Side-chain chemistry of a minibinder against an Erysipelothrix CoA-binding protein

How can a small helical protein hold on to a surface where loops supply much of the available grip? This site, on a CoA-binding protein from Erysipelothrix, mixed exposed backbone and nonpolar patches with charges of both signs. A binder had to cover the nonpolar parts while compensating nearby polar groups for the water they lost.

The target sequence was: MNKPYEILNASQNFVVVGINNKPETYAHRIYKLLEQKNKTVIGVNPNYTEIDGKTIYPSFLEITDAVDVAVMVVNPKIGINMLESIKEKGINVLWLQPGTVNDALRAKAQELELNVIEACVLAEYAQNEK

The starting minibinder, 65 residues long, was: GNISESDARQVRLFIRSSVETGYKPRVAVDDALEFFEDVPLEALAELLKRADSELSEAFLERVNQ

In silico complex, binder last:
């Protein structure tokens, strides 16, 4: 059983935290791949208001839609400060890309009772869809 | 100082994912510097050198500009 891949397939509403306007970065590639998989994808990054004609939100508080998976693509010093708003928003899974988690963030996520997956979206699709 | 086991594991996972998904070395290095800003540059260099020559070369070029 491949739990991270199963979560990607079962989920519809995604947020990509750390989305940017640089097409070859992890965050941008993840955003585009999820769109290609017909997912509903929302970007969060306080440094942007728009990328490629899509509205980018400064935080989870601005999002009115349901969120199944929050994909974190920011360093853990930034991500740890977002966990409370993520908890308040309500999500099914906090998805932590490689390099976005440290012990402090992991402990905070556990304290908030967030359901954590540590995996790479791009790698999961590459490994499970030939 | 040095790098924690947890940080080292995250660096190795990042490198593996980058190689596995065809991440361009120069872009991957920029992301690595952002994600691992608290990891000493010497530790990053060592982990990259052990894992992938293209990433290691791009890293050294980027930090020695």
């Amino acid at each position: 059983m491949n739990k991270p891949y199963e979560i990607l397939n079962a989920s519809q509403n995604f947020v990509v935290v750390g989305i940017n306007n640089k097409p070859e970065t992890y965050a941008h590639r993840i955003y585009k791949l999820l769109e290609q998989k017909n997912k509903t994808v929302i970007g969060v990054n306080p440094n942007y208001t728009e990328i490629d004609g899509k509205t980018i939100y400064p935080s989870f508080l601005e999002i009115t839609d349901a969120v199944d998976v929050a994909v974190m693509v920011v360093n853990p010093k930034i991500g740890i400060n977002m966990l409370e708003s993520i908890k308040e928003k309500g999500i099914n899974v906090l998805w932590l890309q490689p390099g976005t988690v440290n012990d402090a963030l992991r402990a905070k996520a556990q304290e908030l009772e967030l359901n954590v997956i540590e995996a790479c979206v791009l790698a999961e699709y590459a490994q499970n869809e030939k | 100082g040095n790098i924690s086991e947890s940080d080292a594991r995250q660096v190795r996972l990042f490198i593996r994912s980058s190689v596995e998904t065809g991440y361009k070395p120069r872009v991957a290095v920029d992301d690595a510097l952002e994600f691992f800003e608290d990891v000493p540059l010497e530790a990053l260099a060592e982990l990259l050198k052990r894992a992938d020559s293209e990433l290691s070369e791009a890293f050294l070029e980027r930090v020695n500009q």

All structures and all effects on binding were computed, not measured.

In the starting model, the binder's first helix lay against target Y26, P98, G99 and C120. The following loop met target E24, T25, Y26 and R29, while the second helix and the loop after it reached across to target V74, G99 and K77. A script chose the edits, and each mutant was built on the running best and compared with it.

The first mutant combined S18D, Y23Q and F36S, and it scored far below the starting design. Binder Y23 had rested against target T25, Y26 and R29, binder F36 had covered target G99, and S18 in the first helix had no regular partner. The mutant could not be placed reliably on the target. Removing two aromatic rings plausibly cost much of the packing, but the blame could not be assigned to any one edit.

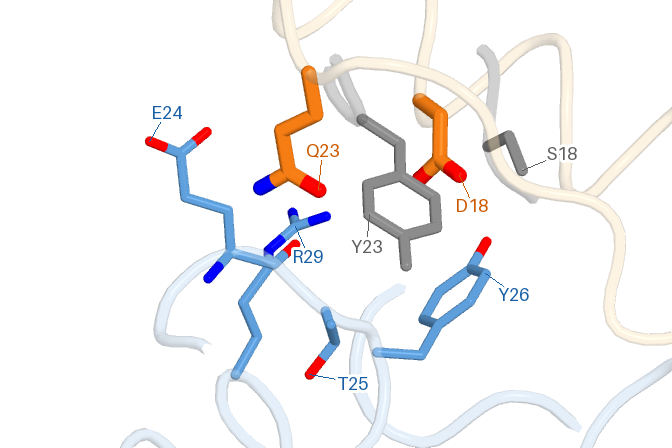
Y23Q and S18D, overlaid on the earlier design's pose near target E24, T25, Y26 and R29, with old side chains gray, new ones orange and target residues blue. In every panel, a dashed line is a polar contact in that particular model; the discussion ignores those that don't recur across predictions.

Y23E, made alone, was predicted to be very harmful. In this loop position, glutamate still touched target Y26, but it lost the tyrosine's hydrogen bond to that residue's backbone and its packing against T25 and R29. Elsewhere, binder L13 left target P98, and binder D31 lost its own bond to the Y26 backbone. An acid might have seemed a natural partner for target R29, yet no salt bridge formed.

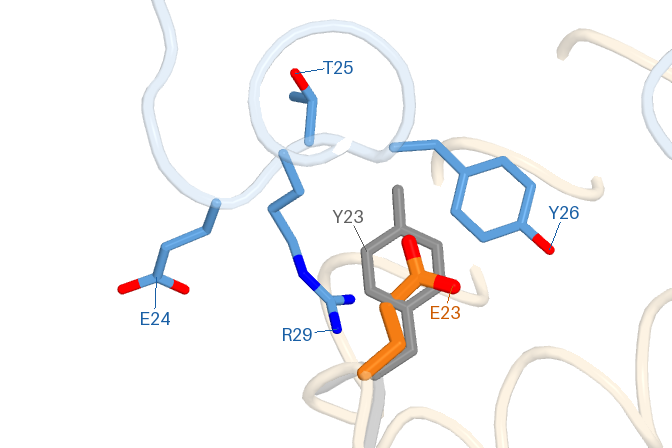
Y23E beside target E24, T25, Y26 and R29.

With Y23H, predicted affinity was higher, and this mutant became the running best. Histidine stayed against target T25 and Y26, and in place of tyrosine's bond to the Y26 backbone it hydrogen-bonded to R29 and the backbone of E24. Binder D31 also gained contact with target T25. The smaller ring apparently preserved useful packing while bringing its nitrogens within reach of polar partners.

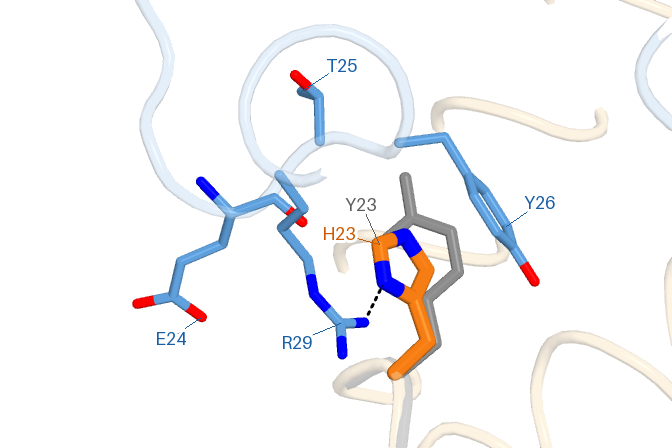
Y23H with target E24, T25, Y26 and R29.

K49R was predicted to be harmless but brought no gain, so it was not kept. Neither lysine nor arginine at this position in the third helix made lasting contact with the target, and the swap preserved the positive charge.

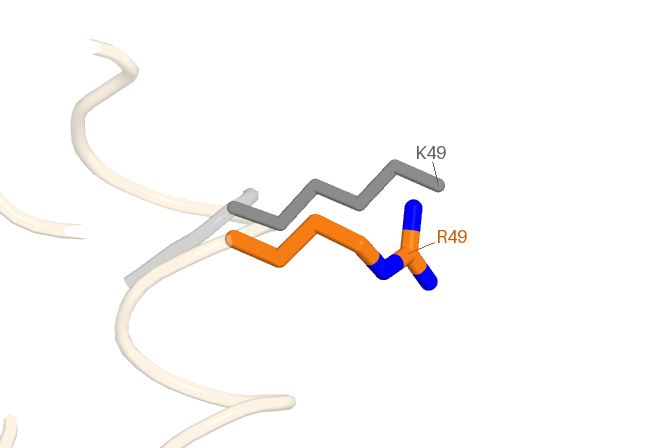
K49R, with no target residue near enough to be drawn.

The pairing of F14L with E37D was computed to be strongly unfavorable. In the first helix, F14 had leaned on target Y26, whereas leucine met P98 instead. Binder H23 gained packing against target R29, but H23, V27 and D31 all lost their packing against target T25. In the loop after the second helix, D37 made a salt bridge to target K77, which E37 had only grazed. That new bridge did not rescue the mutant, perhaps because the ring at position 14 had helped seat the binder against the target loop.

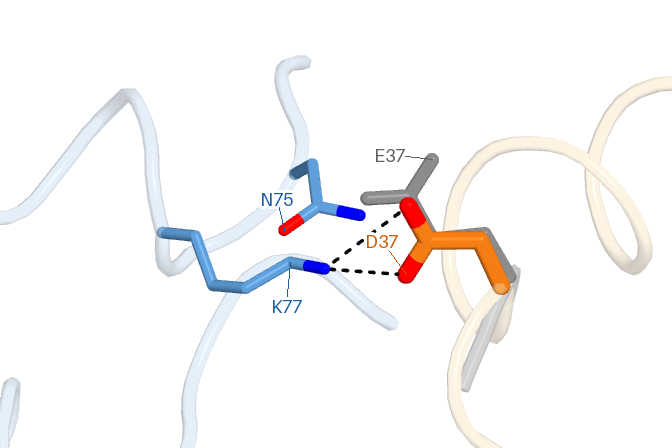
E37D near target N75 and K77.

Predicted affinity was also much lower with G22L and F35N. Binder F35, at the end of the second helix, had covered target V73, V74 and G99, while G22 in the first loop had just brushed target R29. No trustworthy arrangement of the mutant complex emerged. Asparagine would be a poor match for a patch of valines, and replacing glycine can strain a turn, so either edit could have been responsible.

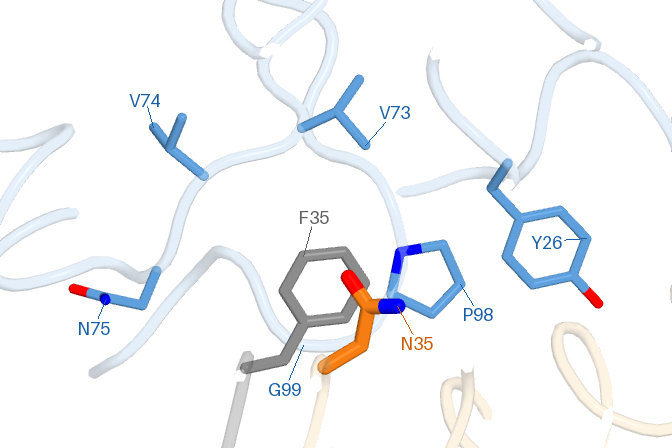
F35N among target Y26, V73, V74, N75, P98 and G99.

A mutant carrying L13K, E20D and K24F scored far below the running best. Beforehand, binder K24 had formed a salt bridge with target E24, binder E20 had hydrogen-bonded to target Q127, and binder L13 had lain at the edge of target P98. The new model was too uncertain for its contacts to be read. Phenylalanine could not have kept the salt bridge, though that was only one possible cause.

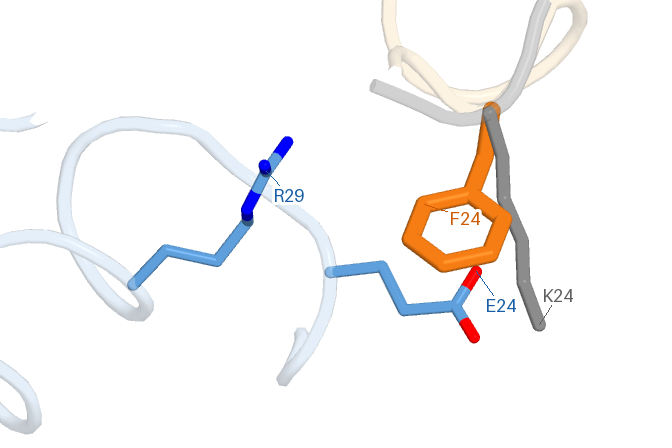
K24F near target E24 and R29.

Together, L13F, F35V and F36L were predicted to be harmful. The larger F13 reached target P98, E118 and A119, and L36 kept the contact with target G99. However, V35 touched target G99 and T100 and no longer reached V73 or V74. Although the first helix gained further contacts, hydrogen bonds from binder H23 to target E24 and from binder E34 to target N75 disappeared. A short, branched valine may have covered its patch too poorly for gains elsewhere to compensate.

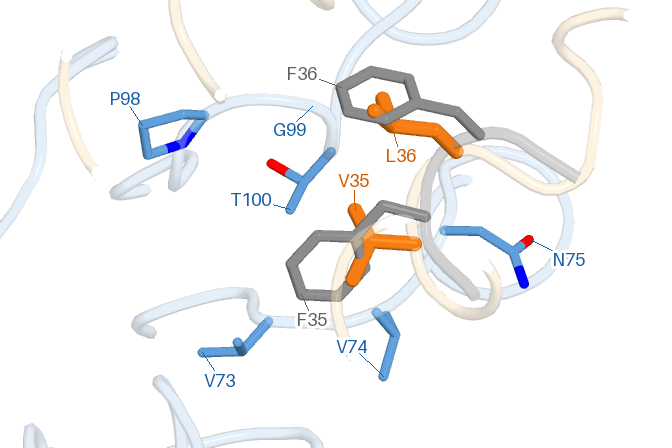
F35V and F36L with target V73, V74, N75, P98, G99 and T100.

The combination of Q10E, S17A and D31E was computed to be favorable, and all three were carried into the running best. In the first helix, E10 retained glutamine's contacts with target V101 and the G99 backbone and added a salt bridge to R106, although it also sat near the like charge of target E118. A17, like the serine before it, touched target C120 and bonded to Y26 through its own backbone. In the second helix, the longer E31 kept its bond to the target Y26 backbone and extended its packing from T25 to Y26.

Nearby, binder S6, R9 and F14 picked up contacts with target D103, E118 and P98, respectively, while binder H23 lost its bond to target E24. Charge pairing, extra reach and alanine's preference for helices could each have contributed.

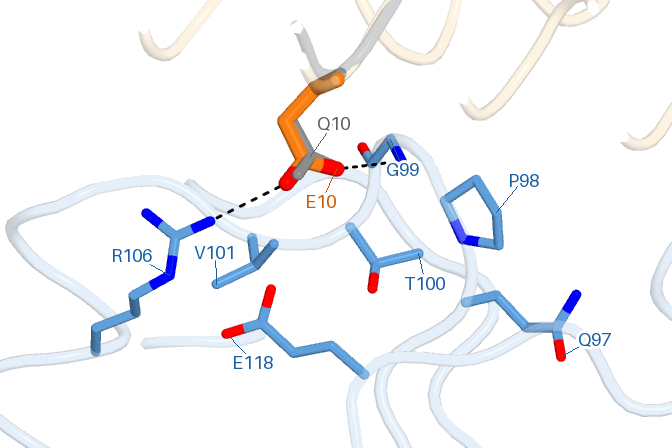
Q10E among target P98, G99, V101, R106 and E118.

H23M with F35L scored above that design and replaced it as the running best. Methionine gave up histidine's hydrogen bond to target R29 and instead lay along T25, Y26 and R29. Leucine kept phenylalanine's contacts with target V74, N75 and G99, though not V73. Binder E20 gained packing against target Q127, while binder R9 lost its bridge to target E118 and binder L13 eased away from target P98. These nonpolar side chains may have fitted the surface more comfortably than rigid rings, but their contributions were not separated.

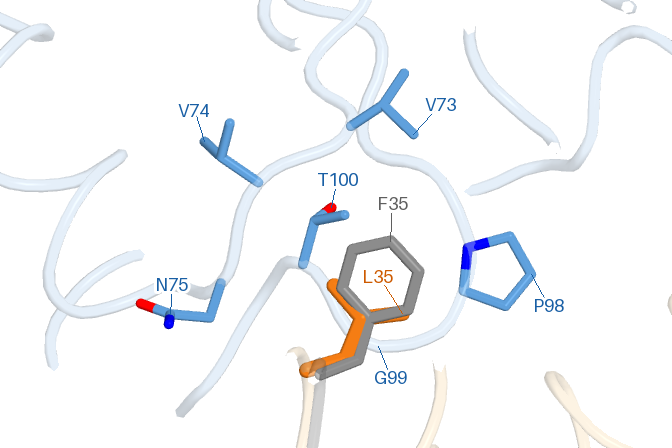
F35L beside target V73, V74, N75, P98, G99 and T100.

For E10V, L35Y and E37V together, predicted affinity was far lower. V10 touched target P98 and V101, but could not reproduce glutamate's bonds to R106 and the G99 backbone. V37 hardly reached target K77, whereas E37 in the running best had bridged to it and hydrogen-bonded to N75. Y35 kept target G99 but exchanged V74 and N75 for V73. Binder K24 and M23 also lost target E24 and T25, respectively. Stripping away acids that faced positive charges was a likely part of the cost.

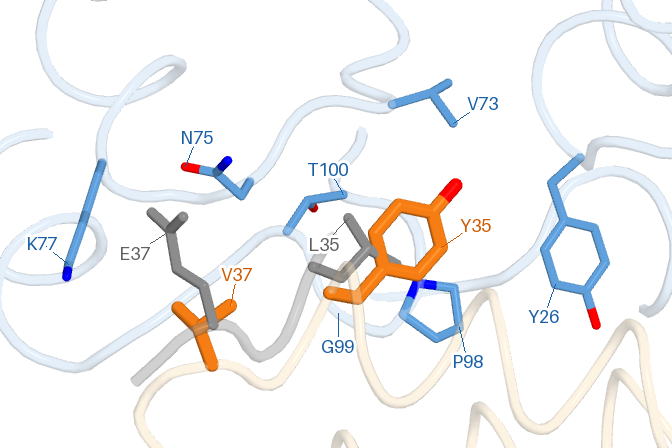
L35Y and E37V with target Y26, V73, N75, K77 and G99.

The mutant with L13R, E31D and L35M was computed to be unfavorable. Where leucine had only skimmed target P98, R13 packed against it and made both a salt bridge and a backbone hydrogen bond with target E118. M35 added target V73 to leucine's contacts. D31 kept its bond to the target Y26 backbone but lost the packing against T25 and Y26. That loss may have mattered, as may the cost of ordering two flexible side chains, but the contacts alone did not explain the result.

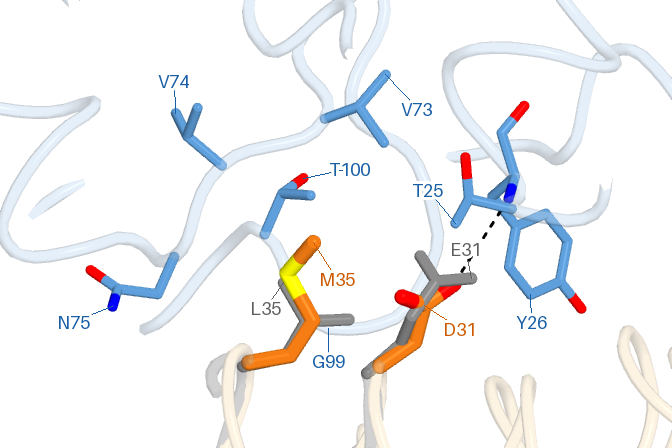
L35M and E31D near target T25, Y26, V73, V74, N75 and G99.

M23Y, which restored the starting residue, was predicted to be very harmful. Tyrosine touched target T25, Y26 and R29 just as methionine had, and it added a hydrogen bond to the Y26 backbone. Binder R9 also regained its bridge to target E118. Against this, packing was lost between binder V27 and target T25 and between binder E20 and target Q127. The bulky ring may have shifted the way the binder sat. Because this edit came alone, it showed a clear computed preference for methionine over tyrosine in this setting.

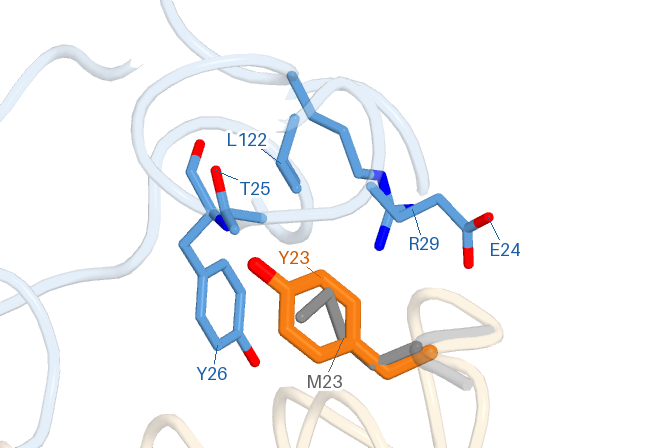
M23Y among target E24, T25, Y26, R29 and L122.

E20T left predicted affinity about the same, and the running best was retained. Glutamate, near the end of the first helix, had packed against target Q127 and hydrogen-bonded to it, while threonine made only glancing contact with A123 and Q127. The bond was apparently worth little, as is common where water can substitute for a partner.

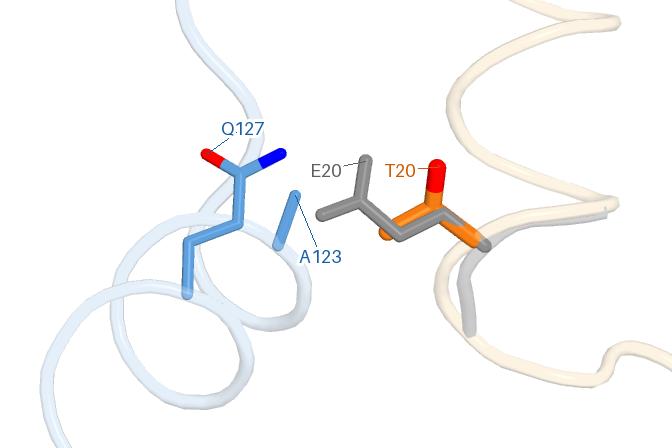
E20T beside target A123 and Q127.

D38Q scored about level with the running best and was not adopted either. The loop aspartate had formed a salt bridge with target K77, and glutamine found no consistent partner. Binder E37 also paired with that lysine, which may have made the neighboring acid redundant.

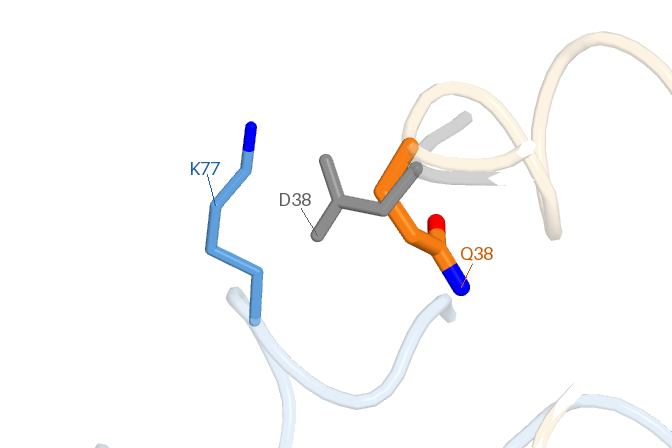
D38Q near target K77.

On its own, F36S was computed to be strongly unfavorable. The phenylalanine, just past the second helix, had lain over target G99. Serine made no sustained contact, and binder E20 also lost its packing against target Q127. Glycine leaves the backbone open to a broad nonpolar side chain, which probably made this modest-looking contact valuable. The result suggested that F36S had also contributed to the first mutant's poor showing.

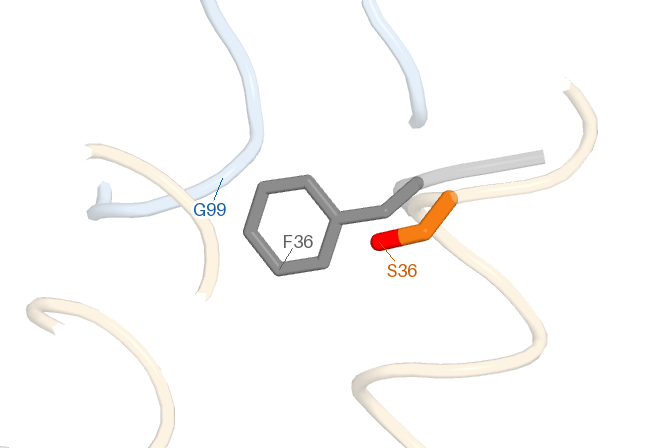
F36S next to target G99.

The best design overall was therefore the one reached with H23M and F35L. It differed from the start by Q10E, S17A, Y23M, D31E and F35L, its predicted affinity was far higher, and its interface was modelled with confidence.

Its sequence was: GNISESDAREVRLFIRASVETGMKPRVAVDEALELFEDVPLEALAELLKRADSELSEAFLERVNQ

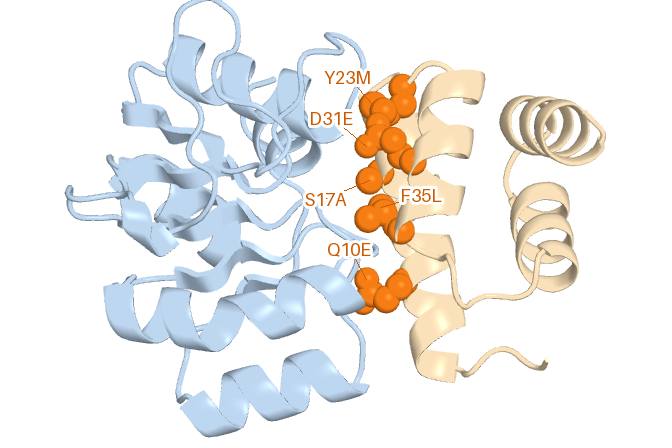
The whole final complex, with the target pale blue, the binder pale orange and the side chains that differ from the start as orange spheres.

Taken together, the predictions favored a binder that covered the target's loops with well-fitted nonpolar side chains. The firmest evidence came from single edits. Binder position 36 strongly preferred phenylalanine to serine over target G99. Position 23, against target T25, Y26 and R29, did better with methionine or histidine than with tyrosine, and much worse with glutamate. Combined edits pointed more tentatively to leucine at 35 against target V74 and G99, phenylalanine at 14 against target Y26, and a small residue such as alanine at 17 against target C120.

Around that packing, the favored design used glutamate at 10 for target R106 and the G99 backbone, glutamate at 31 for target T25 and Y26, lysine at 24 for target E24, and an acid at 37 for target K77. Binder positions 20, 38 and 49 tolerated the substitutions tried. The predictions argued against putting small polar residues at 35 or 36, against trading paired charges for nonpolar groups, and against accepting a new hydrogen bond or salt bridge at the expense of packing around target T25 and Y26.